The site on this DUF3788 domain-containing protein from Lachnospiraceae poses a problem of mixed chemistry. It is largely helical, with a few aliphatic side chains set among carboxylates, amides and hydroxyls. A binder has to cover the nonpolar patches while compensating the polar groups for the water they lose.

Target sequence: MYERLINKNEMPTIEEFLVHIGKGKELFDSIDAFLINEINSSKMIKFDAHSRCWKMSYHIKRKYICDIITEKDAFTIVTRLSEESIRNVYDGLLPYAKECIDNSPFRHRGWIEYRVLSALHLEDIKTMLQIRAND

Starting binder, a nanobody (VHH): EVQLLESGGGLVQPGGSLRLSCAASGFTISSYIMSWVRQAPGKGPEWVSGIIAATDRTYYAASVKGRFTISRDNSKNTLYLQMNSLRAEDTAVYYCARLPFSSQSFPKAPRGQGTLVTVSS

This is the structural model for those sequences.
Amino acid sequence: MYERLINKNEMPTIEEFLVHIGKGKELFDSIDAFLINEINSSKMIKFDAHSRCWKMSYHIKRKYICDIITEKDAFTIVTRLSEESIRNVYDGLLPYAKECIDNSPFRHRGWIEYRVLSALHLEDIKTMLQIRAND
Amino acid sequence: EVQLLESGGGLVQPGGSLRLSCAASGFTISSYIMSWVRQAPGKGPEWVSGIIAATDRTYYAASVKGRFTISRDNSKNTLYLQMNSLRAEDTAVYYCARLPFSSQSFPKAPRGQGTLVTVSS
């Protein structure tokens, strides 16, 4: 069940953002630490008019790395890879990550939506974020 | 200062083998995505193979899969490319680079001078 922070006039605090993630917090903390400490990105909360929800956006200076959209007890990572990068990484991903890529609404423009539900989902998304950061 | 130095290229007959080396200094290769990229005469750069940071997971372009093996020795800070069953179309200058799985950023990536591999009868 997806429940996202959608009220554009009520910006969540970081604490409210984290409470909403709930049981997904341990998995979120792993990805957040990776994005901050290994990728050396910075983060900010912003409202996205297209997806109409609040999200945590990660950048290296002005380079977009990913967004994390909080959901009840889960979260979705949104990122973008070039077609060449997707082609070159795809065969080495687990079936779950392949399905996430194939079912992403804007896959044809390189956008990937990746919902994190399990520790088993972390390795493939960290790989893709590492590629994005260096792309 | 980030430096990469490729070696091991040369002339080899079709079906032969070569092993390329890339000595890195100024950074730790296990902390970055490392790639081999090749550029044949008159052609654009072509991504060949890559190895992800912190793991031994490896990836290959379709044109070399099953014939080439990327590896690294973290204790020597050195990247390798074992090339088997070489074909004439493998003739190119081979570069190691701190580069993701795409050749698009190759001109600006930290990279070496390259080593020439010629596959000819």

Residues are numbered sequentially along each chain, not by an antibody scheme. Every structure and outcome here reflects a computed view of the interface, not a laboratory measurement. Each trial modifies the best design so far, called the reference, and is judged against it.

## Trial 1: Leu99 to Tyr

The binder's Leu99, in CDR3, has no steady contact with the target. Changing it to Tyr is predicted to favor binding, and the variant becomes the reference.

Tyr99 rests against the target's Asn134. Meanwhile the binder's Pro100 loses its contact with that residue, and its Ser102 loses a hydrogen bond to target Glu84. The longer side chain may help by reaching a surface that Leu did not engage.

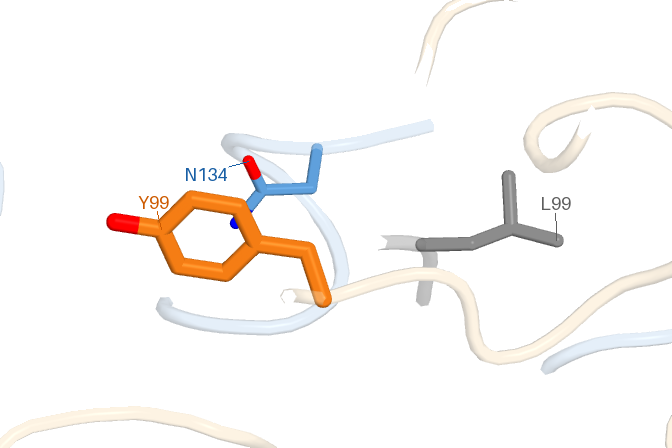
Leu99 to Tyr beside target Asn134, with the old side chain in gray, the new one in orange and the target in blue. Each close-up shows one of several predicted models, with close polar atoms joined by dashes; the text follows the consensus of the predictions, so the two can differ.

## Trial 2: Ser105 to Asp

Ser105, also in CDR3, lies against the target's Asp135. Substituting Asp is a predicted impairment, so Ser stays.

The variant cannot be placed on the target with confidence, leaving its contacts unknown. Repulsion between the new carboxylate and Asp135 is a plausible cause.

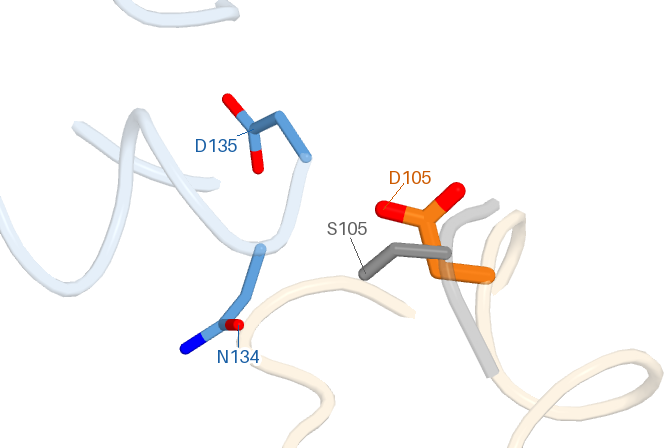
Ser105 to Asp, with target Asn134 and Asp135.

## Trial 3: Arg57 to Met

In the reference, Arg57 of CDR2 forms a salt bridge with the target's Asp124. The predicted effect of replacing it with Met is much weaker binding, and the substitution is dropped.

No reliable pose emerges. Met is long and flexible like Arg but uncharged, which suggests that this acidic part of the target needs a positive partner.

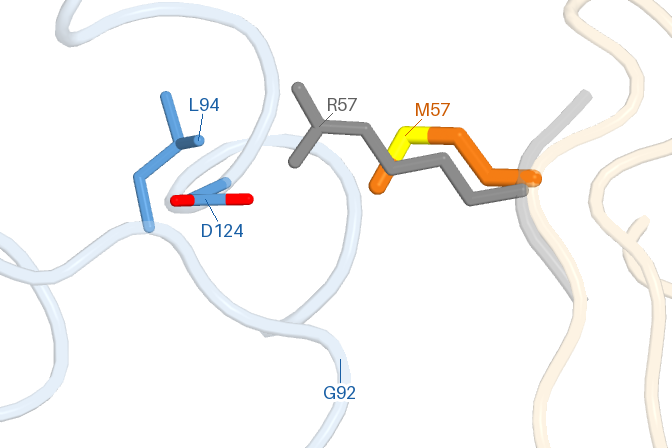
Arg57 to Met, laid onto the earlier design's pose, with target Gly92, Leu94 and Asp124.

## Trial 4: Ser102 to Asn

Ser102 in CDR3 sits against the target's Glu84. Following its substitution by Asn, the complex shows greatly impaired predicted binding, and the reference stands.

The binding geometry is too uncertain to assign contacts. The amide may fit poorly where the small hydroxyl sat, or it may alter the shape of the loop.

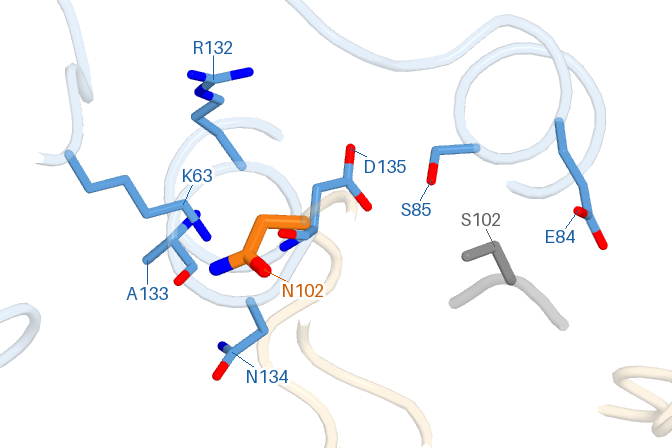
Ser102 to Asn, overlaid on the earlier design's pose, with target residues including Glu84, Ser85 and Asp135.

## Trial 5: Phe101 to Leu and Ser103 to Tyr

Two CDR3 residues change together. Phe101, which becomes Leu, contacts the target's Asn88, Val89 and Ile131 and makes a backbone hydrogen bond to Asn88. Ser103, which becomes Tyr, hydrogen bonds to target Glu84 through both backbone and side chain. The binder bearing both substitutions is predicted to underperform the reference by a wide margin, and neither is kept.

There is no dependable pose to inspect. A Tyr ring would struggle to reproduce the short reach of Ser to Glu84, but the effects of the two substitutions cannot be separated.

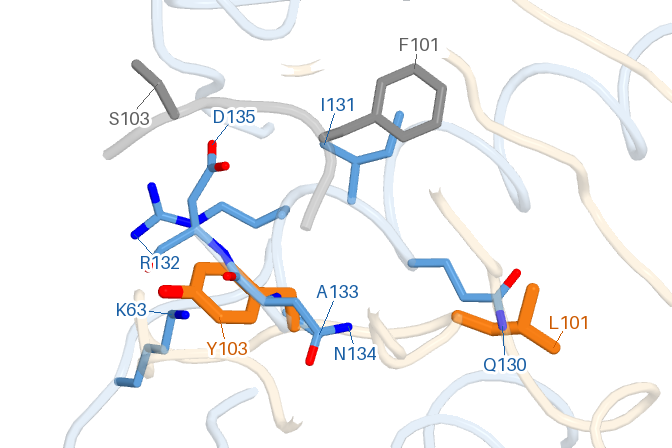
Phe101 to Leu and Ser103 to Tyr, laid onto the earlier design's pose, with target residues including Gln130, Ile131, Asn134 and Asp135.

## Trial 6: Ser102 to His

This time His replaces the binder's Ser102, next to target Glu84. If this substitution is made, the binder is expected to bind far worse, so Ser remains.

The variant finds no well-defined position on the target. An imidazole ring may be hard to accommodate in this part of the loop, although no contacts are available to confirm that.

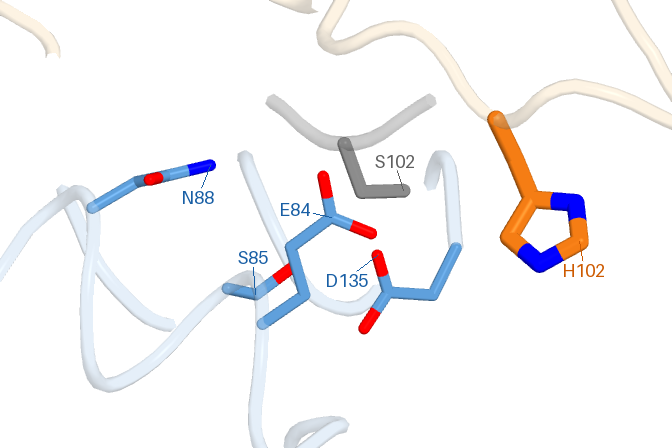
Ser102 to His, superimposed on the earlier design's pose, with target Glu84, Ser85, Asn88 and Asp135.

## Trial 7: Tyr99 to Asn

The binder's Tyr99 leans on target Asn134. Placing Asn at this CDR3 position favors binding in the prediction, and this design is the new reference.

Asn99 keeps the contact with Asn134, and the gains appear in CDR2. There Ile52 meets target Ile131, Ala53 makes a backbone hydrogen bond to target Gln130, and Ala54 touches target Phe34. A compact polar residue at 99 may let the neighboring loop settle closer to the target.

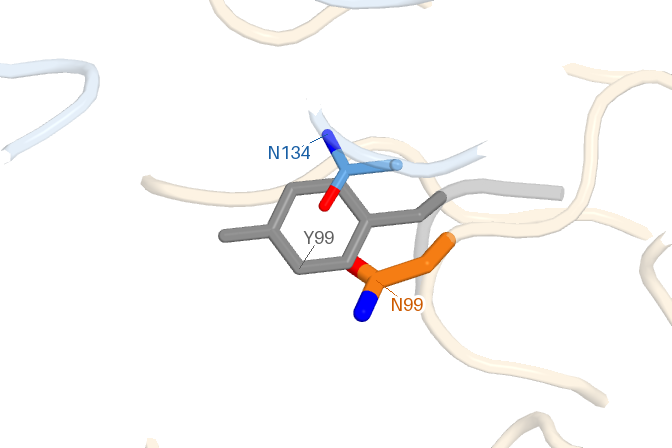
Tyr99 to Asn, with target Asn134.

## Trial 8: Ser102 to Asp

The binder's Ser102 still rests on target Glu84. Changing it to Asp is predicted to be a wash, and the reference is unchanged.

Asp102 hydrogen bonds to the target's Ser82 and Ser85, and the binder's Phe101 also gains contact with Ser85. However, the carboxylate lies against target Glu84 and near Asp135, both negative, and the three CDR2 contacts gained in trial 7 disappear. Gains and costs seem to cancel. Since Asn is about the same size and fares much worse, though in an earlier reference, bulk alone is unlikely to explain this position.

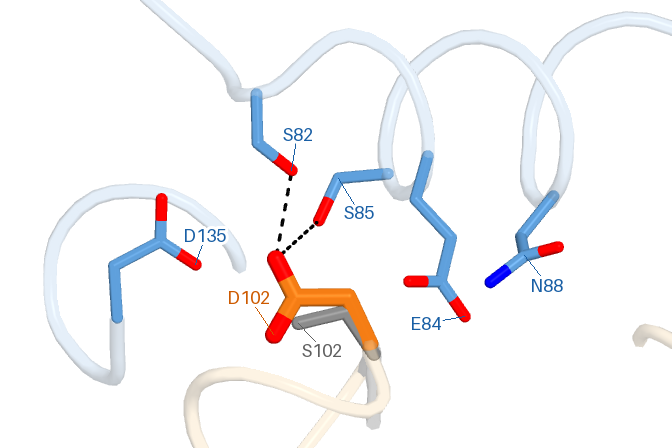
Ser102 to Asp, with target Ser82, Glu84, Ser85, Asn88 and Asp135.

## Trial 9: Ser102 to Asp and Ser103 to Thr

Both of these CDR3 serines engage target Glu84, Ser102 by packing and Ser103 by hydrogen bonding. When they change to Asp and Thr, respectively, the expected effect is that binding gets weaker. The pair is set aside.

Asp102 has the same partners and like-charged neighbors as before. Thr103 preserves the hydrogen bonds to Glu84 and also presses against it, while the binder's Ala53 loses its backbone bond to target Gln130. Because Asp102 alone is neutral, the decline points to Thr103, at least in this pairing. Its extra methyl group may crowd the loop.

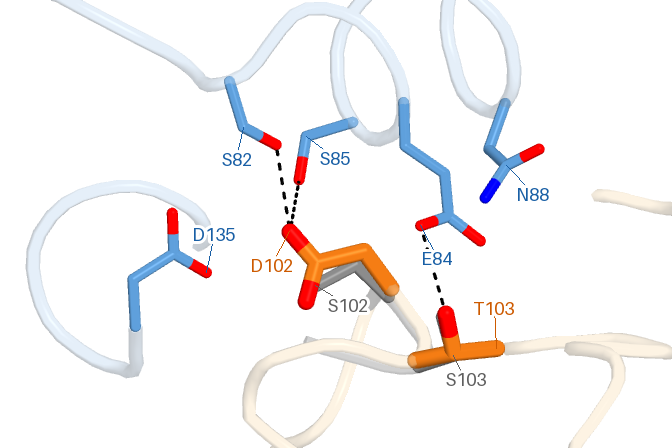
Ser102 to Asp and Ser103 to Thr, with target Ser82, Glu84, Ser85, Asn88 and Asp135.

## Trial 10: Asn99 to Glu

Asn99 in CDR3 contacts the target's Asn134. Following the change to Glu, the modelled complex shows severely impaired binding, so Asn is retained.

No trustworthy pose is obtained. Glu is longer and brings a negative charge toward an already acidic site, and either property could be responsible.

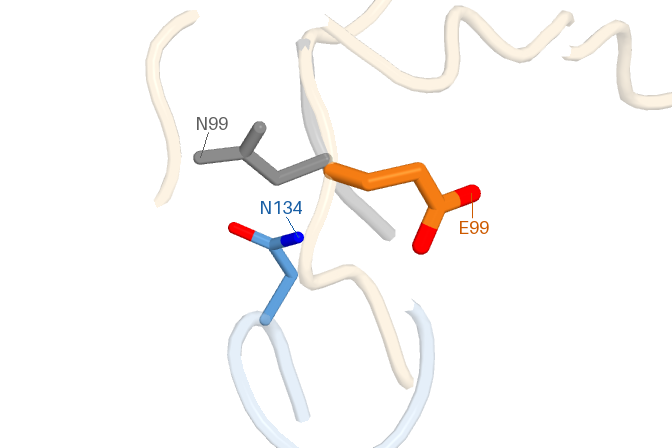
Asn99 to Glu, laid onto the earlier design's pose, with target Asn134.

## Trial 11: Ile52 to Val and Phe101 to Val

Ile52 in CDR2 touches the target's Thr127 and Ile131, while Phe101 in CDR3 covers its Asn88, Val89 and Ile131. The binder bearing Val at both positions is predicted to outperform the reference, and both substitutions carry forward.

Val52 only grazes Thr127. Val101 keeps Val89, Ile131 and the backbone hydrogen bond to Asn88, and it now touches target Ser85. Elsewhere, the binder's Thr55 and Asn99 gain hydrogen bonds to target Glu123 and Gln130, respectively, and its Arg57 reaches target Leu94. The binder's Ala53 and Ala54 give up their backbone bonds to Gln130, and Ala54 leaves target Phe34.

The smaller side chains may allow the loops to reseat with better polar pairing. Neither substitution is tested alone, so neither can take the credit.

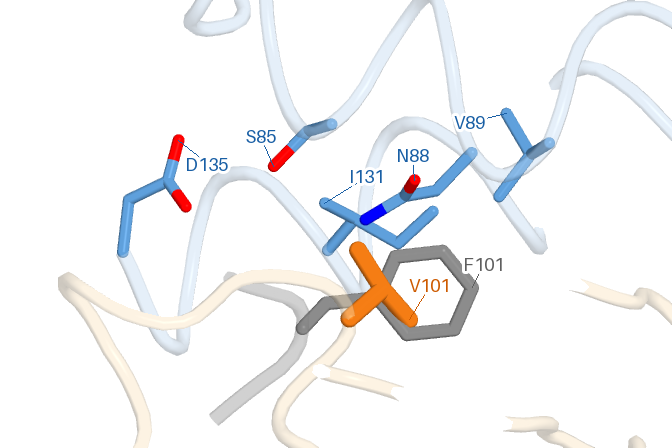
Phe101 to Val, with target Ser85, Asn88, Val89, Ile131 and Asp135.

## Trial 12: Tyr32 to Trp

Tyr32 in CDR1 makes only glancing contact with target Gln130. If it becomes Trp, the binder is expected to bind much worse, and Tyr stays.

Trp32 touches Gln130 just as lightly, and the adjacent binder residue, Ile33, loses contact with target Ile131. The larger ring may displace CDR1, but this small change in contacts does not fully explain so large a drop.

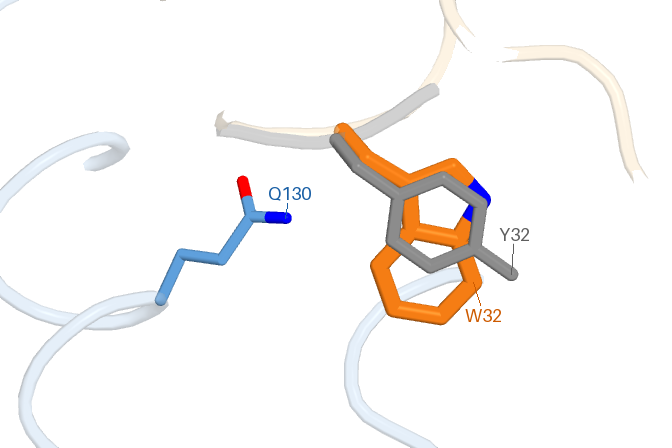
Tyr32 to Trp, with target Gln130.

## Trial 13: Asn99 to Gly

The binder's Asn99 now hydrogen bonds to target Gln130 and Asn134 and lies against the latter. Gly at this position is predicted to strongly disfavor binding and is not adopted.

The variant's placement is unresolved. Removing the side chain eliminates the amide and makes the backbone more flexible, which probably both detaches and loosens this part of CDR3.

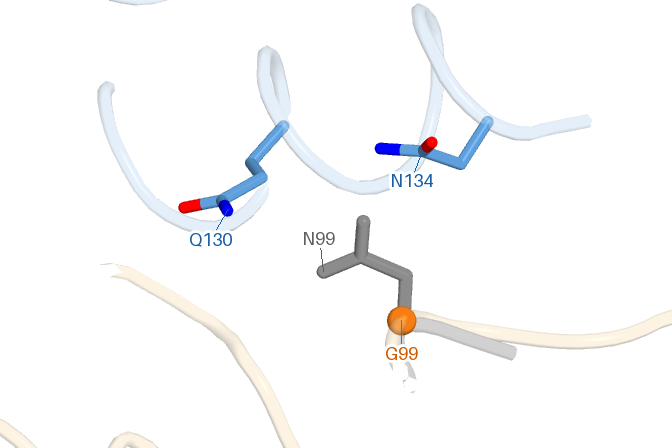
Asn99 to Gly, overlaid on the earlier design's pose, with target Gln130 and Asn134.

## Trial 14: Val52 to Asn

Val52 in CDR2 just brushes the target's Thr127. Substituting Asn is a predicted impairment, and the reference keeps Val.

Asn52 forms a hydrogen bond to Thr127, but target Glu123 loses both its hydrogen bond with binder Thr55 and its salt bridge with binder Arg57. The new bond seems to be worth less than the neighboring interactions it disrupts.

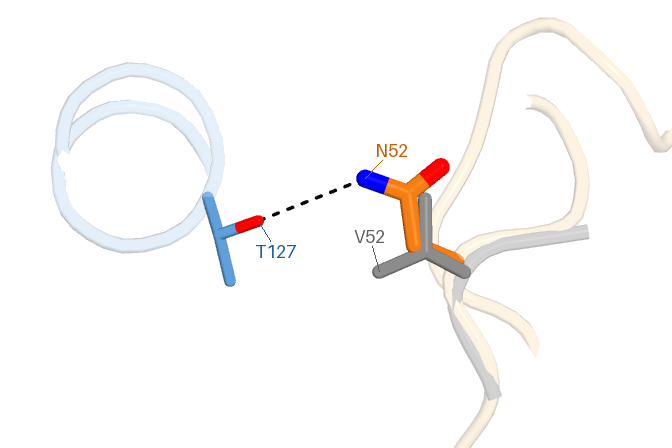
Val52 to Asn, with target Thr127.

## Trial 15: Asn99 to Tyr

Tyr returns to binder position 99, replacing the Asn that hydrogen bonds to target Gln130 and Asn134. The predicted effect is far weaker binding, and the reference holds.

Tyr99 lies against both target residues but hydrogen bonds to neither, which probably accounts for the loss. This agrees with trials 1 and 7: Tyr is favored over a Leu that makes no steady contact, but Asn is favored over Tyr.

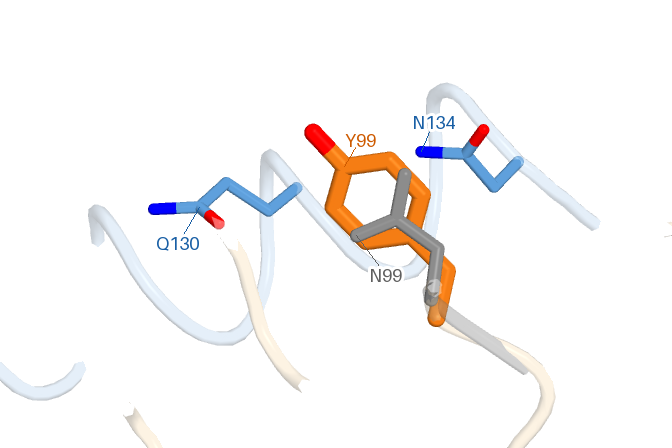
Asn99 to Tyr, with target Gln130 and Asn134.

## The resulting design and what the target favors

The best design overall is that of trial 11, which differs from the start by Ile52 to Val, Leu99 to Asn and Phe101 to Val. Its predicted binding is far better than that of the starting design, with moderate confidence in the modelled interface.

Final sequence: EVQLLESGGGLVQPGGSLRLSCAASGFTISSYIMSWVRQAPGKGPEWVSGIVAATDRTYYAASVKGRFTISRDNSKNTLYLQMNSLRAEDTAVYYCARNPVSSQSFPKAPRGQGTLVTVSS

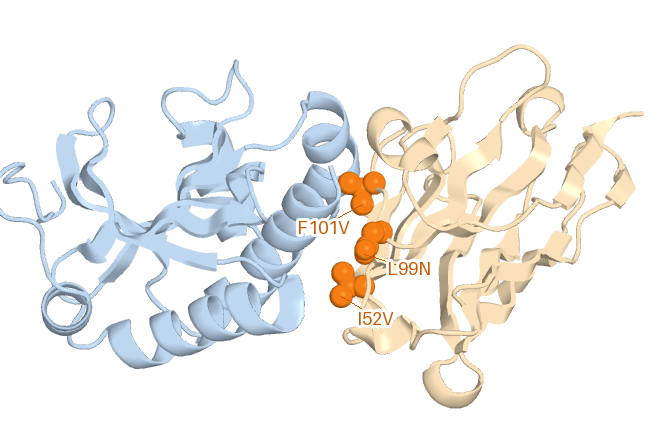
The whole final complex, with the target in pale blue, the binder in pale orange and the side chains that differ from the start as orange spheres.

The predictions favor compact side chains with well-matched polar groups in the binder's CDR3. Asn is preferred at 99, where it pairs with target Gln130 and Asn134. Ser suits 102 and 103, beside target Glu84, and Asp is tolerated at 102 without benefit. At 101, a hydrophobic residue covers target Val89 and Ile131, and the best combination tried has Val both there and at 52.

In CDR2, the predictions favor a positive Arg57 facing target Glu123 and Asp124, supported by the hydrogen bond from binder Thr55. The binder's Ile33, Trp47 and Tyr59 supply further packing, its Ser31 backbone bonds to target Gln130, and its Lys65 pairs with target Asp91, although no trial varies these positions.

The predictions argue against removing the charge at binder position 57, adding an acid at 99 or 105, and replacing Asn99 with Gly or Tyr. They also disfavor Asn or His at 102 and Trp at 32. Larger residues at 103 look risky, though they are tested only alongside other substitutions. Asn at 52 is likewise best avoided, since its new hydrogen bond comes with the loss of the polar contacts to target Glu123.